Target, a DUF3870 domain-containing protein from Bacillota: MYNKNTVYVIGHGKTSNDNAITERFKIFFIGFIIDTETDEIVDIGCSTTIPTTEEFIAGIFVGRKFDKFYEDIEQEVIRRYFGSSQKAIVVAYKDALKKYQEVKEKYY

Starting antibody Fv, with each chain numbered sequentially: VH: EVQLVQSGAEVKKPGASVKVSCKASGYSFRWYSIHWVRQAPGQGLEWIGGIKIFSGKKVYRRKFQGRVTMTADTSTSTVYMELSSLRSEDTAVYYCARVLYWGFGDVWGQGTLVTVSS VL: DVQVTQSPSSLSASVGDRVTITCRSSQSLVDGVGKNKLSWYLHKPGKAPQLLIYEASNRASGVPDRFSGSGSGTDFTLTISSLQPEDFATYYCMQSYQSPYTFGQGTKVEIK

All structures and outcomes here were computed rather than measured, so every effect on binding is a prediction.

## Candidate 1

Heavy-chain S28->V, in CDR-H1, ranked better than the starting design. The serine had rested against target D43 and hydrogen-bonded to it. Valine gave up that bond but touched both target V42 and D43, and heavy-chain Y101 gained a hydrogen bond to target R80. The added nonpolar contact may have outweighed the lost polar one. V28 was carried forward.

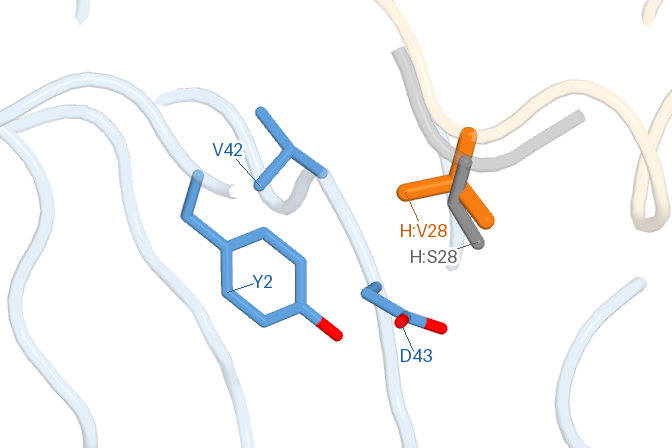
Heavy-chain S28->V beside target Y2, V42 and D43, with the old side chain gray, the new one orange and target residues blue. Dashes in these pictures mark polar contacts in a single prediction; only those that persist from model to model count as bonds in the text.

## Candidate 2

With light-chain K35->R, in CDR-L1, predicted binding was stronger than for the best design so far. Lysine had formed a salt bridge with target D72. Arginine bridged to both target D72 and E76 and hydrogen-bonded to the D72 backbone. Its broad guanidinium group can engage several acceptors at once, which probably compensated for lying near the positive target R64 and for the loss of contact between light-chain V33 and target R80. R35 was kept alongside heavy-chain V28.

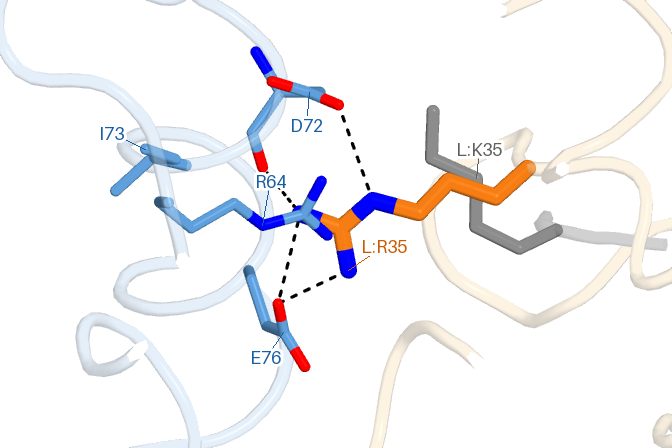
Light-chain K35->R with target R64, D72, I73 and E76.

## Candidate 3

The calculation strongly disfavored heavy-chain Y32->K. The CDR-H1 tyrosine had lain against target V62, whereas the lysine variant could not be placed reliably. A charged side chain was plausibly a poor substitute for a ring beside a nonpolar valine.

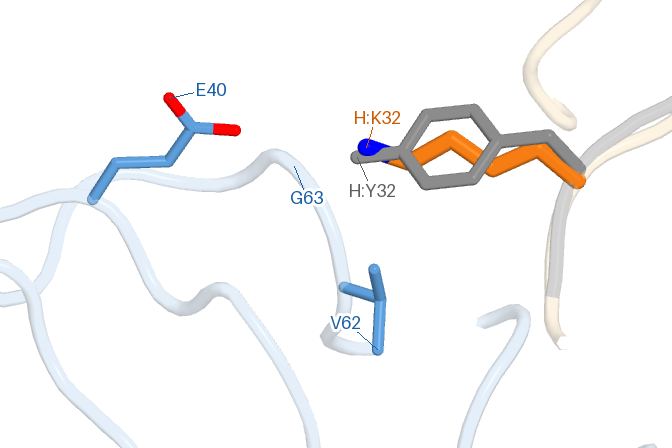
Heavy-chain Y32->K near target E40, V62 and G63.

## Candidate 4

Light-chain E55->Y, in CDR-L2, ranked far worse. The glutamate had made a salt bridge with target R64, despite sitting near the similarly charged target D72. The variant's binding geometry was uncertain, but a neutral tyrosine cannot form that bridge, so the lost charge pairing was a likely cause.

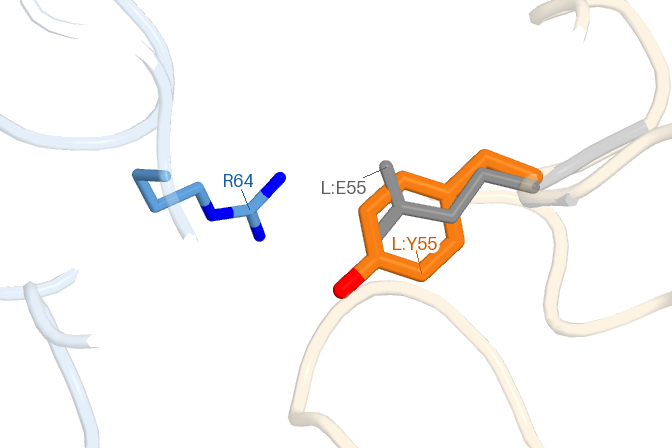
Light-chain E55->Y, overlaid on the earlier design's pose, with target R64.

## Candidate 5

Heavy-chain L100->R was expected to hurt binding. In CDR-H3, leucine had fitted against target V62, while arginine only grazed target V62 and G63. This suggested that a compact hydrophobic side chain suited the spot better than a long, charged one, and L100 stayed.

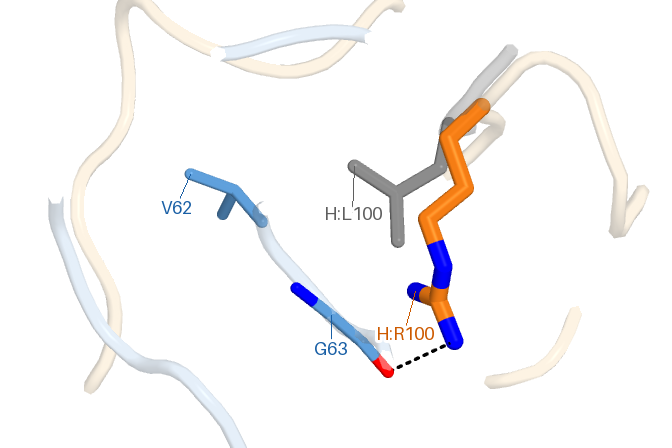
Heavy-chain L100->R next to target V62 and G63.

## Candidate 6

Heavy-chain S55->K, in CDR-H2, left predicted binding about the same. Serine had made only glancing contact with target E55, and lysine formed a hydrogen bond to target T52. That bond may have been worth little more than the cost of restraining a flexible side chain. The change was not kept.

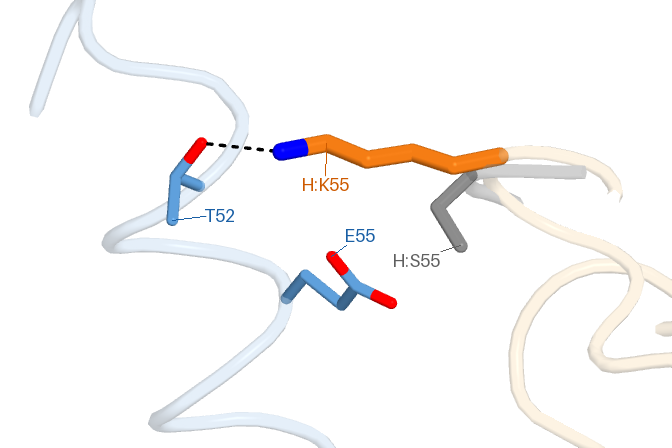
Heavy-chain S55->K with target T52 and E55.

## Candidate 7

Heavy-chain S55->G ranked about level with the best design so far. Glycine had no persistent contact with the target, although heavy-chain K52 gained a salt bridge to target E55. Either the serine's faint contact with that glutamate mattered little or the new bridge offset its loss. Serine was retained.

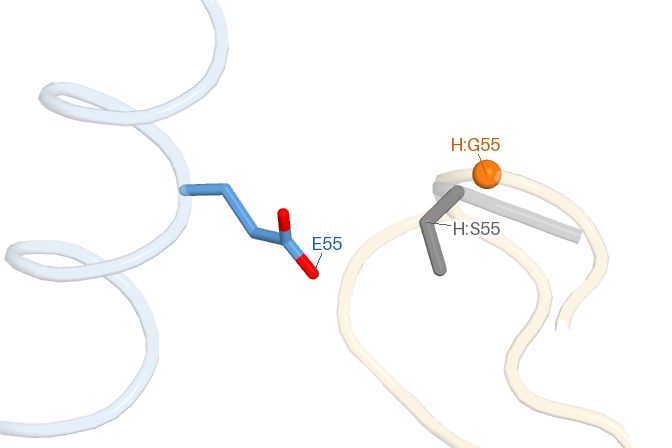
Heavy-chain S55->G beside target E55.

## Candidate 8

Predicted binding was much weaker after heavy-chain W31->N. This CDR-H1 tryptophan had hydrogen-bonded to target D43, on a strand, while covering target E54, E55 and A58 on a helix and V62 in a loop. No dependable pose emerged for the variant. Asparagine can form hydrogen bonds, but it was probably too small to span the surface that the indole ring had covered.

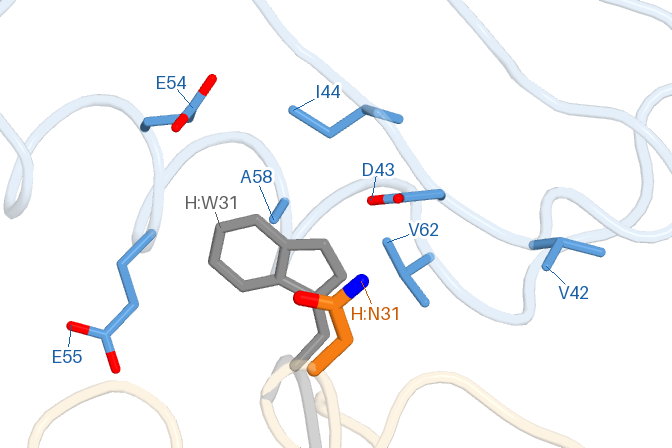
Heavy-chain W31->N, overlaid on the earlier design's pose, with target residues including D43, E54, E55, A58 and V62.

## Candidate 9

Light-chain R35->H was disfavored by the calculation. Histidine still touched target D72 and E76 and hydrogen-bonded to E76, and light-chain V33 regained contact with target R80. However, arginine's salt bridges and its bond to the target D72 backbone were gone. Histidine is mostly uncharged at neutral pH, so it likely complemented this acidic patch less well. Arginine stayed.

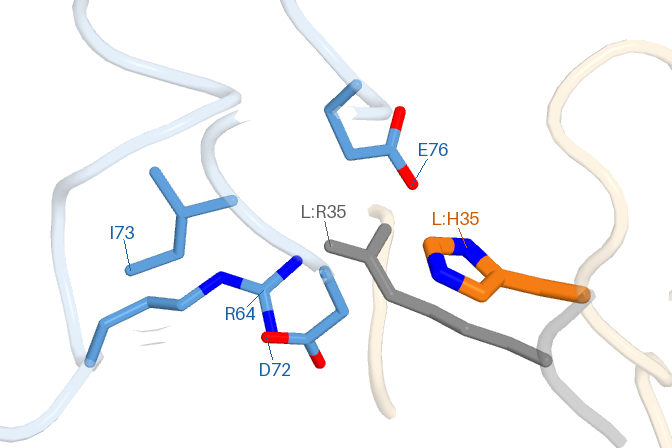
Light-chain R35->H among target R64, D72, I73 and E76.

## Candidate 10

Together, heavy-chain F54->R and W102->L ranked far worse. In CDR-H2, phenylalanine had leaned on target P51 and E55, and arginine kept only the E55 contact. In CDR-H3, tryptophan had hydrogen-bonded to the target V62 backbone and lain along G63 and R64. Leucine, whose side chain cannot donate a hydrogen bond, touched only R64. Heavy-chain W31 also lost contact with target E54. Both changes removed aromatic contacts, and this candidate alone could not divide the cost between them.

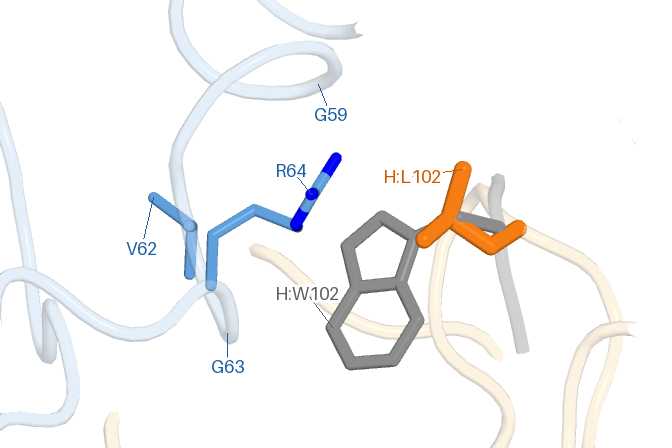
Heavy-chain W102->L with target G59, V62, G63 and R64.

## Candidate 11

Pairing heavy-chain S55->K with light-chain R35->H weakened predicted binding. The lysine again hydrogen-bonded to target T52, and the histidine again met target D72 and E76 without salt bridges. Heavy-chain K52 gained a salt bridge to target E55, and light-chain V33 touched target R80. Since the lysine alone had made no clear difference and the histidine alone had ranked worse, the light-chain change was the likely cause. Neither was kept.

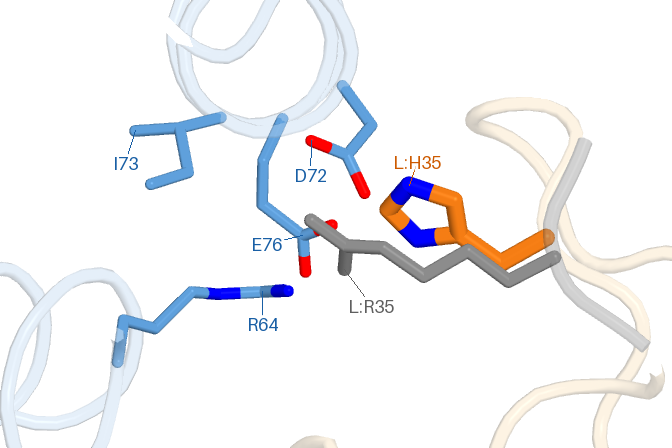
Light-chain R35->H shown with target R64, D72, I73 and E76.

## Candidate 12

Heavy-chain F54->H combined with light-chain R35->Y was expected to hurt binding greatly. The changes removed the phenyl ring that had met target P51 and E55, along with the charge that had paired with target D72 and E76. The modeled complex was too uncertain to show what replaced those contacts. Either loss could have contributed, and neither change was tried alone.

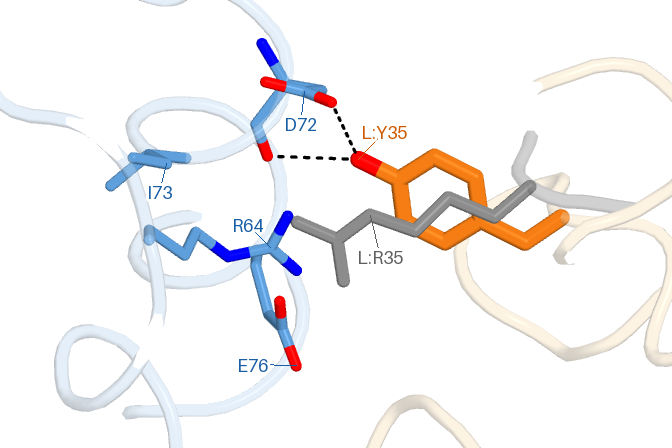
Light-chain R35->Y near target R64, D72, I73 and E76.

## Candidate 13

Heavy-chain S55->Q ranked worse than the best design so far. Where serine had only brushed target E55, glutamine rested against it and formed a hydrogen bond. The contacts did not explain the result, and the change was dropped.

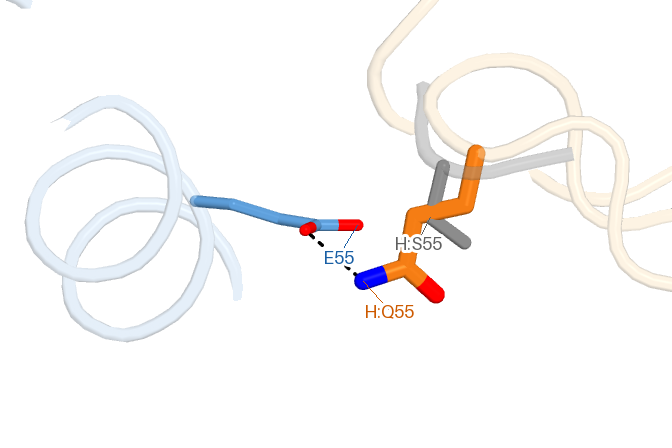
Heavy-chain S55->Q next to target E55.

## Candidate 14

The calculation disfavored heavy-chain Y101->G, in CDR-H3. Tyrosine had lain against the helical target residues E76 and R80, whereas glycine made no lasting contact. Removing the ring with nothing in its place probably accounted for the drop, and glycine may also have loosened the loop.

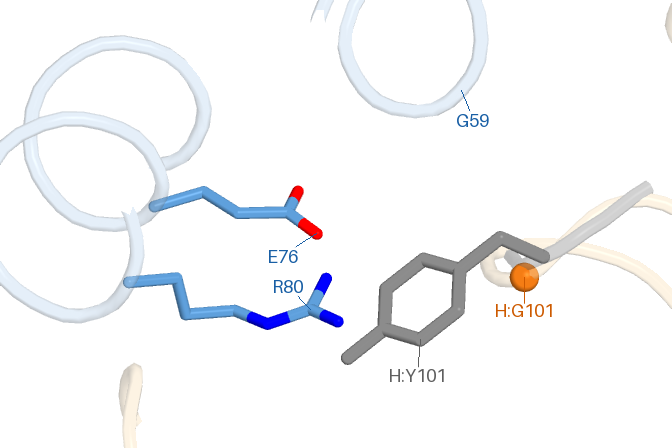
Heavy-chain Y101->G with target G59, E76 and R80.

## Candidate 15

On its own, heavy-chain F54->R gave weaker predicted binding. Arginine still touched target E55, without forming a salt bridge, and lost the contact with target P51. Aromatic rings often sit well against proline, which may explain the preference for phenylalanine. The drop was smaller than in candidate 10, suggesting that heavy-chain W102->L had added a cost of its own there.

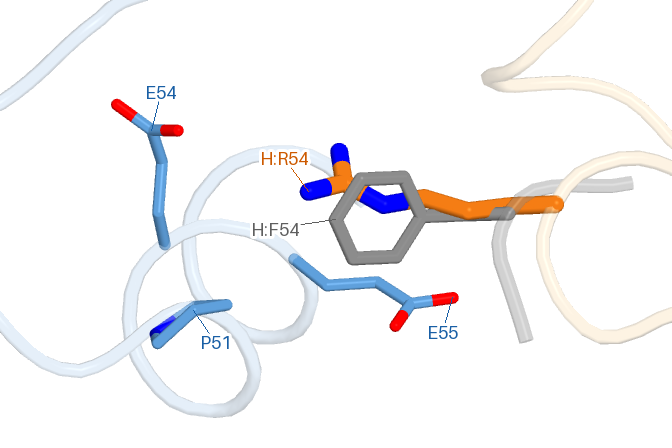
Heavy-chain F54->R beside target P51, E54 and E55.

## Candidate 16

Heavy-chain Y101->P and G103->R, made together in CDR-H3, were favored by the calculation. Proline gave up the tyrosine's contacts with target E76 and R80 and settled against target G59. Arginine lightly brushed target E40 and G63, where glycine had made no consistent contact. Light-chain V33 lost contact with target E76 and regained it with R80.

Unlike glycine at heavy-chain position 101, proline supplied a new contact and may have stiffened the loop, while the arginine may have been drawn to the acidic target E40. Neither change was tried alone, so the gain could be credited only to the pair. Both were kept.

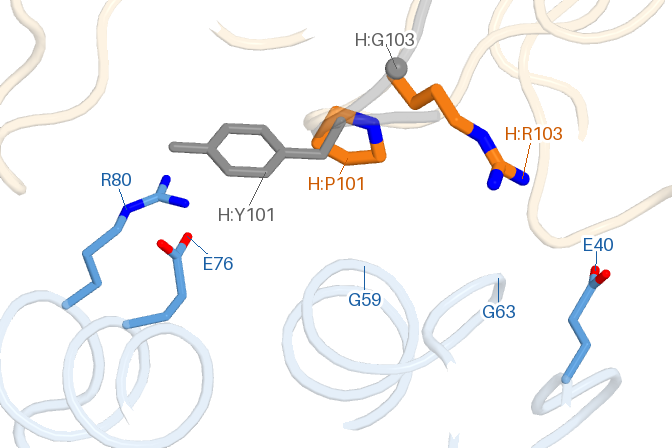
Heavy-chain Y101->P and G103->R with target E40, G59, G63, E76 and R80.

## The best design and what the target wants

Candidate 16 was the best overall, carrying heavy-chain S28->V, Y101->P and G103->R and light-chain K35->R. It ranked far better than the start, and its interface was predicted with moderate confidence.

Final sequence: VH: EVQLVQSGAEVKKPGASVKVSCKASGYVFRWYSIHWVRQAPGQGLEWIGGIKIFSGKKVYRRKFQGRVTMTADTSTSTVYMELSSLRSEDTAVYYCARVLPWRFGDVWGQGTLVTVSS VL: DVQVTQSPSSLSASVGDRVTITCRSSQSLVDGVGRNKLSWYLHKPGKAPQLLIYEASNRASGVPDRFSGSGSGTDFTLTISSLQPEDFATYYCMQSYQSPYTFGQGTKVEIK

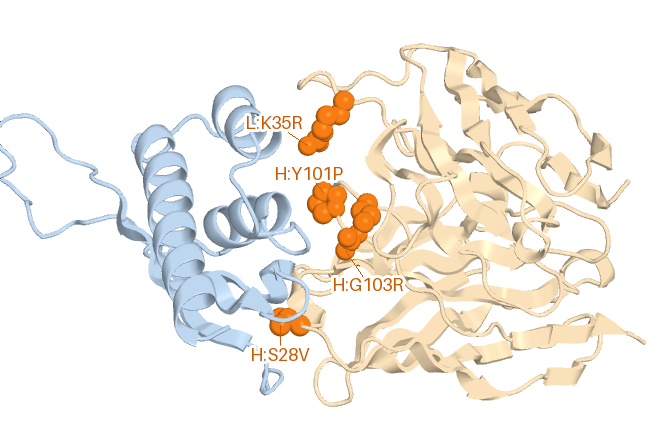
The whole final complex, with the target pale blue, the binder pale orange and side chains that differ from the start as orange spheres.

The predictions favored an interface carried by aromatic and hydrophobic heavy-chain residues. These were a broad W31 reaching from target D43 to the E54–A58 helix, Y32 and L100 against target V62, F54 against target P51, and probably W102 along target V62–R64. Valine was preferred to serine at heavy-chain position 28, beside target V42. In CDR-H3, P101 and R103 were favored as a pair.

Charge was favored where it made salt bridges. Arginine ranked best of the residues tried at light-chain position 35, though in the final model it bridged to target E76 and no longer to D72. Glutamate was much preferred to tyrosine at light-chain position 55, near target R64. Heavy-chain R30 paired with target D43, and light-chain G32 and V33 met target R79, but these positions were never varied.

The predictions argued against putting positive charges in place of the side chains covering target V62 and P51, shrinking heavy-chain W31, reducing heavy-chain position 101 to glycine, or removing the charge at light-chain position 35. They gave no reason to add hydrogen bonds at heavy-chain position 55, where serine, glycine and lysine ranked alike and glutamine ranked worse.